# Design review: an antibody Fv against the TusC homolog

The starting design was an antibody Fv modelled against the TusC homolog of Aliivibrio fischeri, with its heavy chain (HC) making most of the contact and its light chain (LC) assisting. All structures and binding changes were computed, and none was checked by experiment.

Target: MNRLGFVFQSAPHSTSKGREGLDAILAASAYSEDIQIFFIGDGVLQLLKNQEPEKILSRDYISGFKMLELYDLEEIFVCQNAMGNRGIKEEYLLIDVDSISNKDINEKLSQCDQIMVF

Starting design: VH: EVQLVESGGGLVQPGRSLRLSCTASGFKLKHDDFSWVRQAPGKGLEWVAEIIKLRPYIHTEYAESVKGRFTISRDDSKSIVYLQMNSLRTEDTALYYCTRLTLALVIEHPIESWFMDVWGKGTTVTVSS VL: DIQMTQSPSSVSASVGDRVTITCRASQSISYYLNWYQQKPGKAPKLLIYAASSLQSGVPSRFSGSGSGTDFTLTISSLQPEDFASYFCQQTFGLRITFGGGTKVEME

Here is the predicted structure of the unmutated complex.
């Protein structure tokens, strides 16, 4: 019973951490059925479907999100404040997520046995 | 068992429209993705468009040569993929294949590799005055 | 778009010959390269994905190698059913592209 939390906090344009995080999730799915994924801060920008194509949206990125669906990774959370502060609505996102409060995110993270940040 | 059957091809004049259909059968997977590939007479293969189902968003992408004129869509209740072709040109003359677009993890590298593992027999579109 | 250059455009060979077909990408595509076989009047058939992974049901005489920009399809001992056209395909870019094809024909 190993609950793993994966936190994405970096903007897609600033690092390769978004892709590294997706790879880590897929690797971990072989060892854990209890995976929770969190997008906070600038990390919420990684989910936008109308990104500039030349800088961020790539087949590799679409592939990563497709693998999450194929592996039935359903517990995907976004910070409500991060969304609101950036004017982002859930309809702008590439995937279906649960928008939750900072308080709820902190509570869920406190229940994870291990947390990895990207 | 797993089959794709294209229909809707024909002879049309330049500037006109045509809608191709691809009927999928033998599929039990609700996550399947599809593409259209065309082949002009005596020429090579050209990818035209793709439709990838993300939860719940549908991602589409087009070859530069057809973007703005062609639209790929799907009706999962009928197991049909469509290609709406508007403002047709003579250079759109080709045999149009429907393909299943499959994603698999290849651990040796590692990568998520897309490939086209199921192909229909194609439907012919001829654009001529 | 990523251009794929295939060579040779055609090759004449005999049964039993070793046939090598190359494919070069206009930029690095890592291992995102597939090979397809197309016989006259038929739809293409997947042979190799991810540069070197053999599709189920494909004979072991077919092999793929390479990474980055230079890729090779090898048929170790040509059989009569191998006379066909062969196409490489990259799936690294947002838009998929094919090579121009290589026709393998009987000498």
């Amino acid at each position: 019973m190993n609950r793993l939390g994966f936190v994405f906090q970096s903007a897609p344009h600033s690092t390769s951490k978004g892709r590294e995080g997706l790879d880590a999730i897929l690797a971990a799915s072989a060892y854990s059925e209890d995976i929770q994924i969190f997008f906070i801060g600038d990390g919420v920008l990684q989910l936008l479907k109308n990104q500039e194509p030349e800088k961020i949206l790539s087949r590799d990125y679409i592939s990563g999100f497709k693998m999450l669906e194929l592996y039935d990774l359903e517990e995907i959370f976004v910070c409500q404040n991060a969304m609101g502060n950036r004017g982002i609505k859930e309809e702008y996102l590439l995937i279906d997520v649960d928008s939750i409060s900072n308080k709820d995110i902190n509570e869920k993270l406190s229940q994870c046995d291990q947390i990895m940040v990207f | 068992e797993v089959q794709l059957v294209e229909s809707g091809g024909g002879l049309v004049q330049p500037g006109r429209s045509l809608r191709l259909s691809c009927t999928a059968s033998g599929f039990k997977l609700k996550h399947d993705d599809f593409s259209w590939v065309r082949q002009a007479p005596g020429k090579g293969l050209e990818w035209v468009a793709e439709i990838i189902k993300l939860r719940p968003y549908i991602h589409t992408e087009y070859a530069e040569s057809v973007k703005g004129r062609f639209t790929i869509s799907r009706d999962d209740s009928k197991s049909i993929v469509y290609l709406q072709m508007n403002s047709l040109r003579t250079e759109d003359t080709a045999l149009y294949y429907c393909t299943r677009l499959t994603l698999a993890l290849v651990i040796e590298h590692p990568i998520e590799s897309w490939f086209m593992d199921v192909w229909g027999k194609g439907t012919t579109v001829t654009v001529s005055s | 778009d990523i251009q794929m250059t295939q060579s040779p455009s055609s090759v004449s060979a005999s049964v039993g010959d070793r046939v090598t077909i190359t494919c070069r990408a206009s930029q690095s595509i890592s291992y995102y390269l597939n090979w397809y076989q197309q016989k006259p009047g038929k739809a293409p058939k997947l042979l190799i994905y991810a540069a070197s992974s053999l599709q189920s049901g494909v004979p072991s005489r077919f092999s793929g190698s390479g990474s980055g920009t230079d890729f090779t399809l090898t048929i170790s001992s040509l059989q009569p059913e191998d006379f066909a056209s062969y196409f490489c395909q990259q799936t690294f870019g947002l838009r998929i592209t094919f090579g121009g094809g290589t026709k393998v024909e009987m000498e």

Numbering is sequential along each chain, and residues without an HC or LC label are the target's. HC Asp33 and HC Glu50 formed salt bridges with Lys66 and Arg59, respectively, and CDR-L3 also met Arg59. CDR-H2 reached the loop bearing Leu94 and Asp96, while CDR-H3 lay against helical Ser63 and Met67.

## 1. HC P56R and HC E112F

HC Pro56 touched Asp96. HC Glu112 paired with Arg19 and touched Met67, but lay near the like charges of Asp23 and Asp60. Together the edits were predicted to stabilize the complex, and both entered the running best. The arginine formed a salt bridge with Asp96, while the phenylalanine settled among Arg19, Leu26, Asp60, Ser63, Gly64 and Met67. Relieved repulsion, broader packing and the new charge pair may each have contributed.

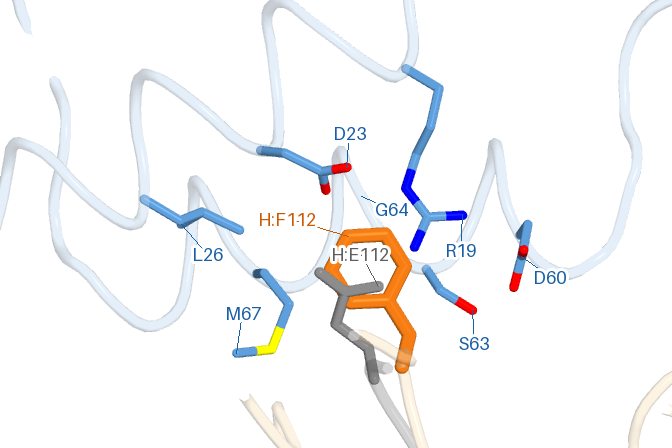
HC E112F near Arg19, Asp23, Asp60 and Met67, with the old side chain gray, the new one orange and target residues blue. Throughout, dashed lines are the polar contacts of just the one model drawn; the text counts only contacts that most of the models share.

## 2. HC L105Y

HC Leu105 rested against Leu26. Tyrosine was predicted to stabilize the complex and was carried forward. It kept that contact, reached Met67 and hydrogen-bonded to Asp23, probably because a ring tipped with a hydroxyl suits a hydrophobic patch with an acidic edge.

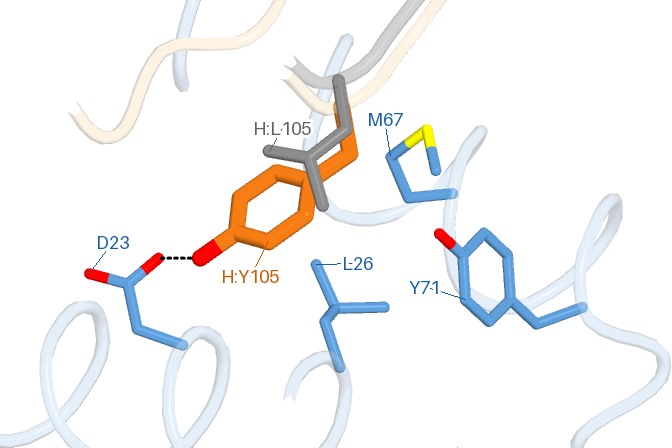
HC L105Y with Asp23, Leu26, Met67 and Tyr71.

## 3. HC F112W and LC F92Y

HC Phe112 sat between the helices bearing Leu26 and Met67, and LC Phe92 grazed Arg59. This variant was predicted to destabilize the complex relative to the running best. Tryptophan kept the same neighbors, and the new tyrosine met Ser58 and made a backbone hydrogen bond with Arg59. However, HC Tyr105 lost its bond to Asp23, perhaps disturbed by the bulkier indole.

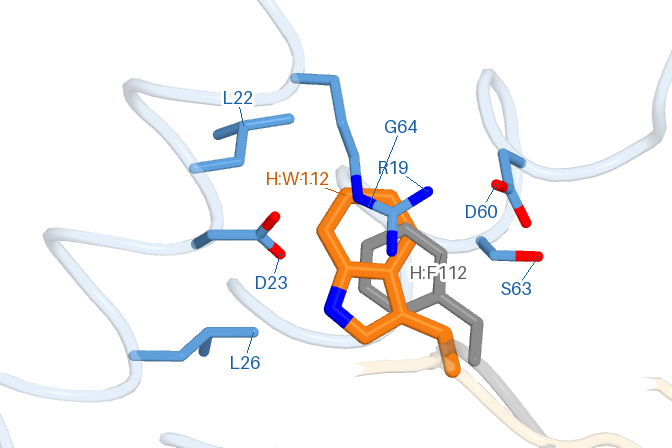
HC F112W among Arg19, Leu22, Asp23 and Leu26.

## 4. HC R56Y and LC Y32L

HC Arg56 lay along Leu94 and Ile95 and paired with Asp96, while LC Tyr32 hydrogen-bonded to Asp60. Replacing both was predicted to destabilize the complex. The new tyrosine touched Ile95 and Asp96 without a salt bridge, and the leucine found no lasting partner. Either lost polar interaction could have mattered.

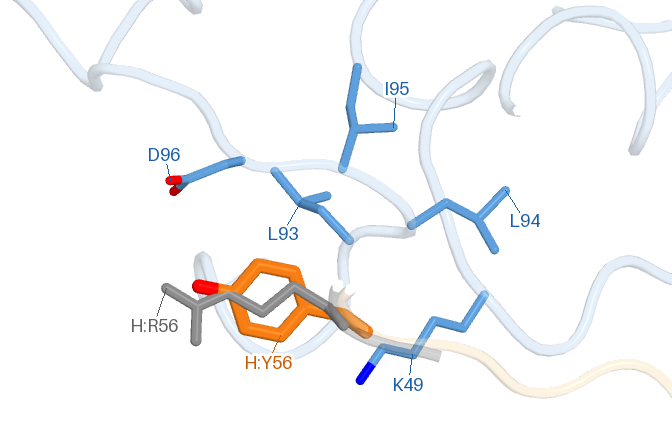
HC R56Y beside Lys49, Ile95 and Asp96.

## 5. HC P110D and LC G93Y

The backbone of HC Pro110 hydrogen-bonded to Arg19, and LC Gly93 brushed Arg59. The pair was predicted to destabilize the complex severely. Aspartate gained a salt bridge with Arg19 but approached Asp23, which lost its bond to HC Tyr105, and the new tyrosine made only glancing contact. Charge repulsion or the bulk replacing glycine may have been responsible.

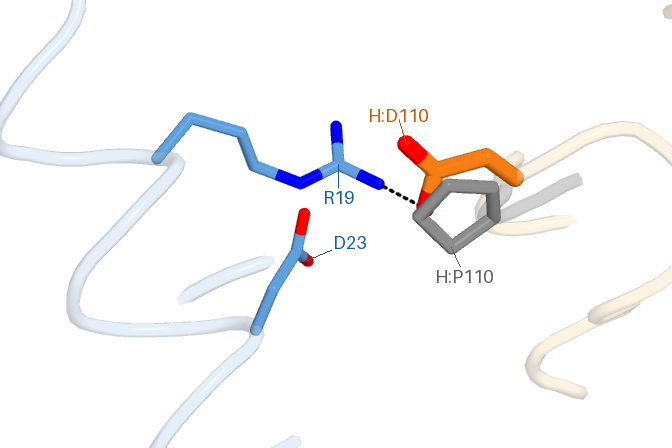
HC P110D with Arg19 and Asp23.

## 6. HC P110L and LC G93D

The same proline and glycine, beside Arg19 and Arg59, became leucine and aspartate. Predicted stability hardly moved, and the running best stood. Leucine preserved the backbone bond to Arg19, and the aspartate's backbone bonded to Arg59. Such bonds need no particular side chain, which may explain the tolerance.

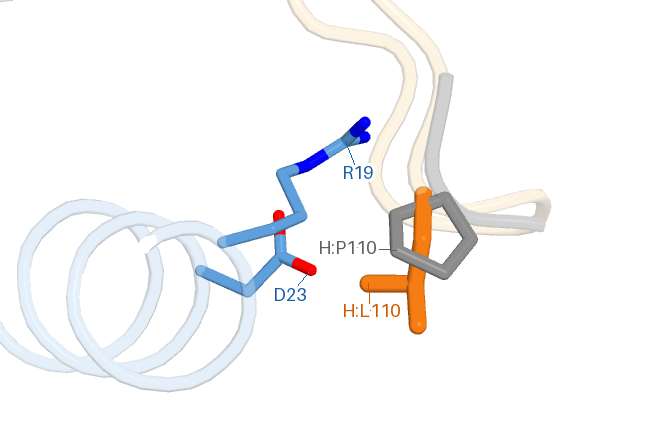
HC P110L with Arg19 and Asp23.

## 7. HC R56K and HC F112W

HC Arg56 paired with Asp96, and HC Phe112 nestled against Leu22, Leu26 and Met67. These edits were predicted to destabilize the complex. Lysine lost the salt bridge but bonded to the Glu90 backbone. Tryptophan hydrogen-bonded to Asp23 while HC Tyr105 again let go of it, suggesting that the two rings competed.

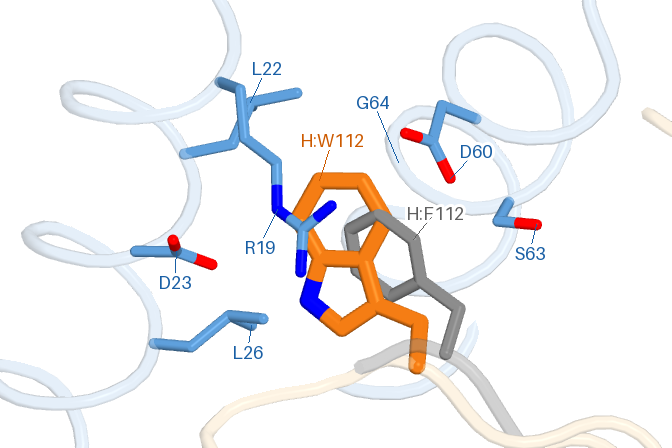
HC F112W near Asp23, Leu26 and Asp60.

## 8. HC R55N

HC Arg55 leaned on Glu69 and bonded to it through its own backbone. Asparagine was predicted to leave stability about the same and was not kept. Both contacts survived, so they apparently needed no positive charge.

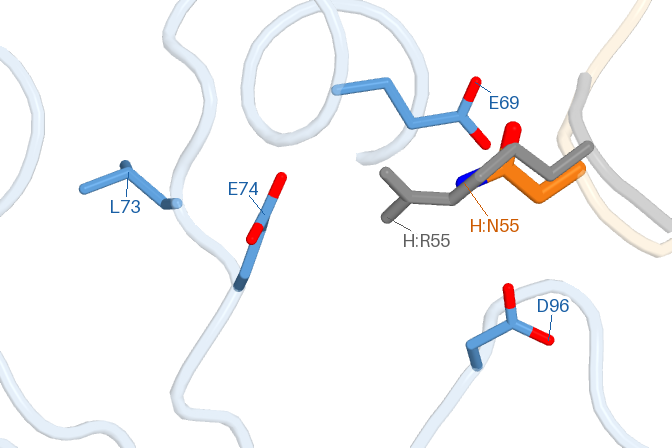
HC R55N near Glu69, Glu74 and Asp96.

## 9. HC Y105R

HC Tyr105 bonded to Asp23 and covered Leu26 and Met67. The prediction was that arginine would destabilize the complex. It touched Leu26 and bonded to that residue's backbone, but abandoned Asp23 and Met67. The ring's fit seemed to matter more than offering the nearby acid a positive charge.

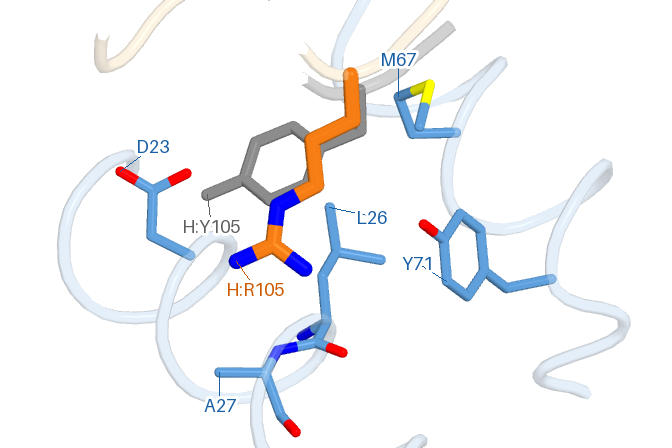
HC Y105R with Asp23, Leu26 and Met67.

## 10. HC D33N and LC G93D

HC Asp33 formed a salt bridge with Lys66, and LC Gly93 skimmed Arg59. The variant was predicted to be neutral and was set aside. Asparagine scarcely reached Lys66, while the new aspartate's backbone bonded to Arg59. Either the salt bridge was worth little or gains around Arg59 offset its loss.

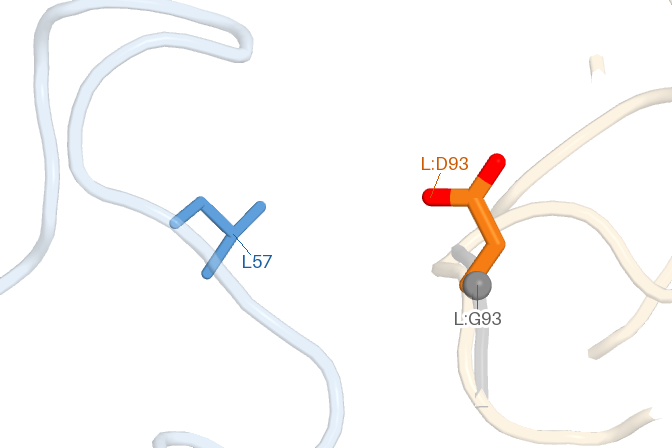
LC G93D beside Leu57.

## 11. HC R56K

HC Arg56, the partner of Asp96, became lysine with no accompanying edit. No appreciable change in stability was predicted, and arginine stayed. Lysine gave up the salt bridge but still lay along Leu94 to Asp96, adding hydrogen bonds with Lys49 and the Glu90 backbone. This pointed to tryptophan as the likelier liability in variant 7.

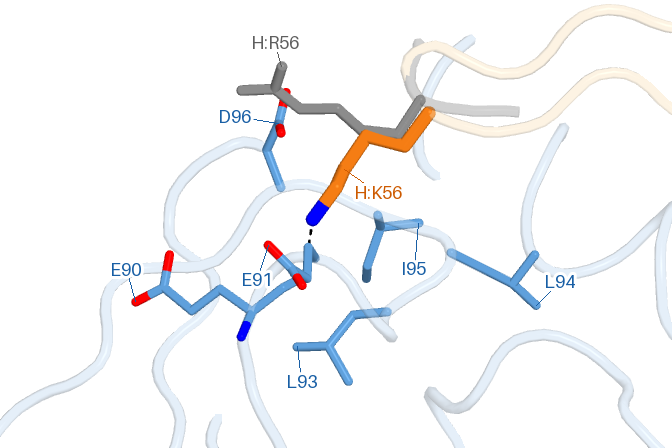
HC R56K alongside Glu90, Leu94, Ile95 and Asp96.

## 12. HC R55K

HC Arg55 contacted Glu69. With lysine, predicted stability matched the running best closely, and the edit was dropped. Lysine retained Glu69 and added a salt bridge with Glu74, whose benefit may have been cancelled by the cost of shedding water.

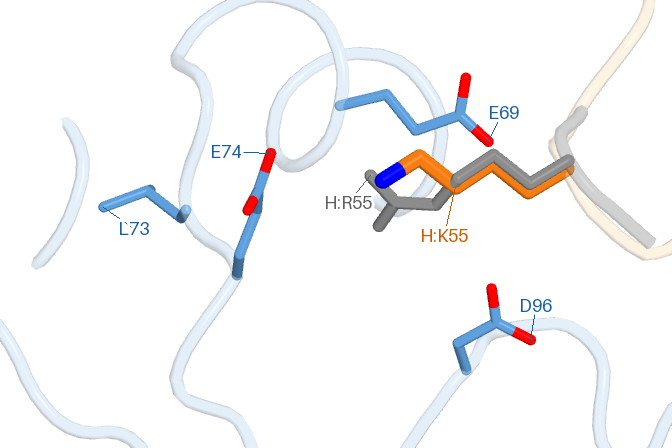
HC R55K near Glu69 and Glu74.

## 13. HC F112Y and LC L94S

HC Phe112 occupied the site between the helices, and LC Leu94 touched Leu57 and Ser58. The combination was predicted to stabilize the complex and became the running best. Tyrosine kept Arg19, Ser63, Gly64 and Met67 but released Leu22, Leu26 and Asp60. The serine's backbone bonded to Arg59, and HC Ile52 gained contact with Arg59 and Ile62. Better seating around Arg59 was a plausible cause, though neither edit was tested alone.

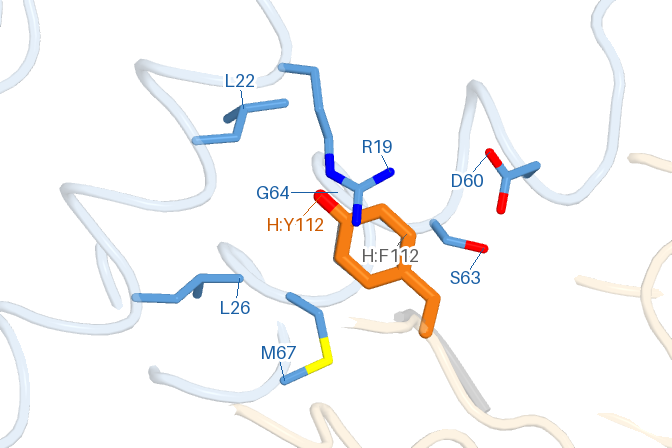
HC F112Y among Arg19, Ser63, Gly64 and Met67.

## 14. HC P110L and HC Y112L

HC Pro110 bonded to Arg19 through its backbone, and HC Tyr112 spanned Arg19, Ser63, Gly64 and Met67. Two leucines were predicted to destabilize the complex. HC Leu110 hardly reached Arg19, HC Leu112 kept only Ser63 and Met67, and HC Tyr105 lost its Asp23 bond. Since HC P110L had been tolerated in variant 6, removing the ring was the likelier cause.

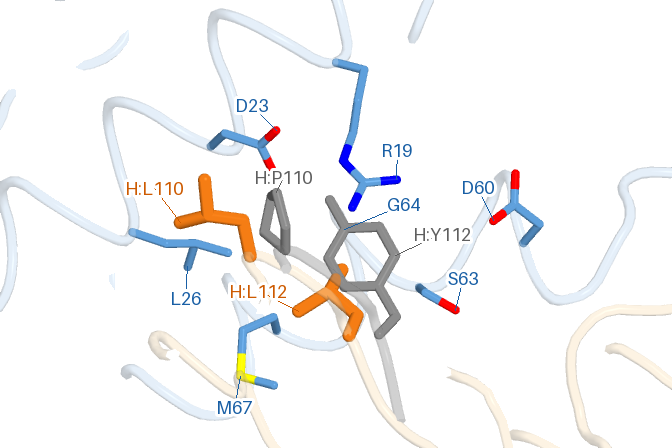
HC Y112L and HC P110L near Arg19, Ser63 and Met67.

## 15. HC R56K and LC S94D

HC Arg56 ran along Leu93 to Ile95 and paired with Asp96, while the LC Ser94 backbone bonded to Arg59. Stability was predicted to hold level, and neither edit was adopted. Lysine still touched Ile95 and Asp96, and aspartate kept the Arg59 bond, which probably sufficed to preserve the fit.

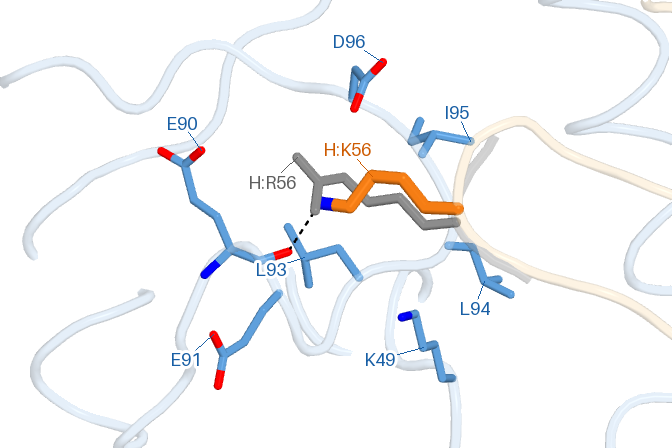
HC R56K with Lys49, Glu90, Ile95 and Asp96.

## 16. HC R56M

Besides its Asp96 salt bridge, HC Arg56 made backbone bonds with Lys49 and Leu94. Methionine was predicted neither to stabilize nor to destabilize the complex, so arginine remained. It kept both backbone bonds and lay along Leu94 to Asp96, suggesting that a long, flexible side chain mattered more than charge.

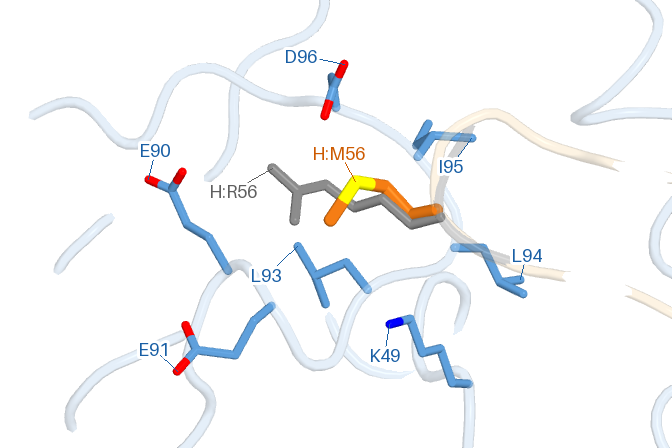
HC R56M beside Lys49, Leu94, Ile95 and Asp96.

## 17. HC K53W

HC Lys53 used its backbone to hydrogen-bond to Lys66. Tryptophan made little predicted difference and was not retained. The bond persisted and the ring met Glu69, a charged surface that presumably offered little hydrophobic reward.

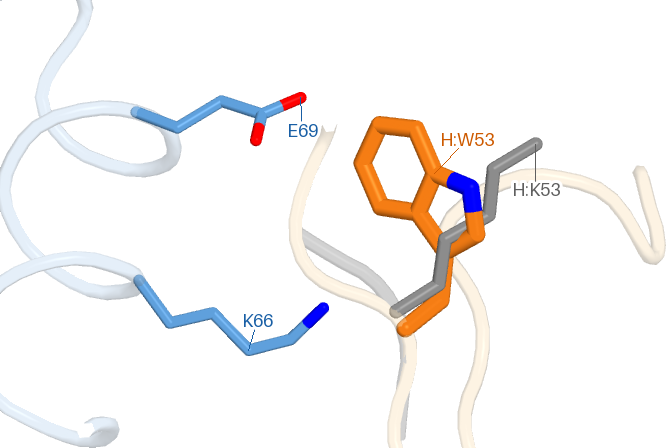
HC K53W with Lys66 and Glu69.

## 18. HC R55V and HC Y57V

In the running best, HC Arg55 paired with Glu74 and Asp96, and HC Tyr57 touched Lys49, Leu57, Ile62 and Leu94. Shortening both was predicted to destabilize the complex. HC Val55 met only Ile95, HC Val57 kept Lys49 and Leu94, and Ile62 also lost HC Ile52 and HC Leu54. The missing salt bridges, thinner packing or both could account for this.

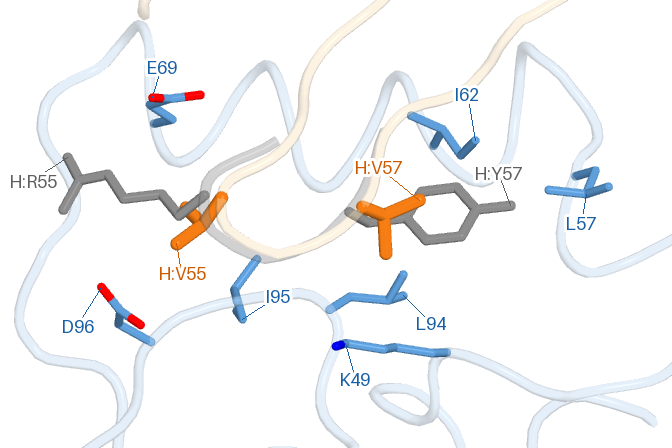
HC Y57V and HC R55V near Lys49, Ile62, Leu94 and Asp96.

## What this target wants from a binder

The best design overall was variant 13. Relative to the start it carried HC P56R, HC L105Y, HC E112Y and LC L94S, together predicted to stabilize the complex greatly, and its interface was modelled with confidence.

Final design: VH: EVQLVESGGGLVQPGRSLRLSCTASGFKLKHDDFSWVRQAPGKGLEWVAEIIKLRRYIHTEYAESVKGRFTISRDDSKSIVYLQMNSLRTEDTALYYCTRLTLAYVIEHPIYSWFMDVWGKGTTVTVSS VL: DIQMTQSPSSVSASVGDRVTITCRASQSISYYLNWYQQKPGKAPKLLIYAASSLQSGVPSRFSGSGSGTDFTLTISSLQPEDFASYFCQQTFGSRITFGGGTKVEME

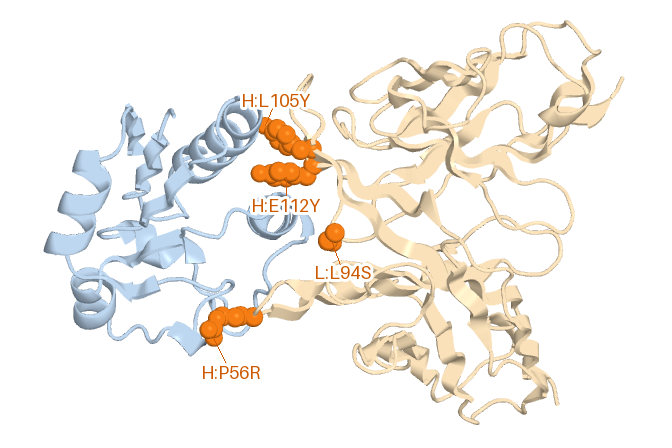
The final complex, with the target pale blue, the binder pale orange and side chains that differ from the start as orange spheres.

The predictions favored aromatic rings against the target's helices: tyrosine at HC 105, joining Asp23 to the Leu26 and Met67 patch, and phenylalanine or tyrosine at HC 112. Along Leu94 to Asp96 they favored a long, flexible residue at HC 56, where arginine, lysine and methionine fared alike. Arg59 was held by HC Glu50 and the CDR-L3 backbone, with serine or aspartate acceptable at LC 94. HC 55 tolerated several polar residues, and extra salt bridges did not reliably improve predicted binding.

The predictions argued against arginine at HC 105. On the less certain evidence of paired edits, they also disfavored glutamate, tryptophan or leucine at HC 112, tyrosine at HC 56 with loss of LC Tyr32, valines at both HC 55 and HC 57, and especially aspartate at HC 110 combined with tyrosine at LC 93.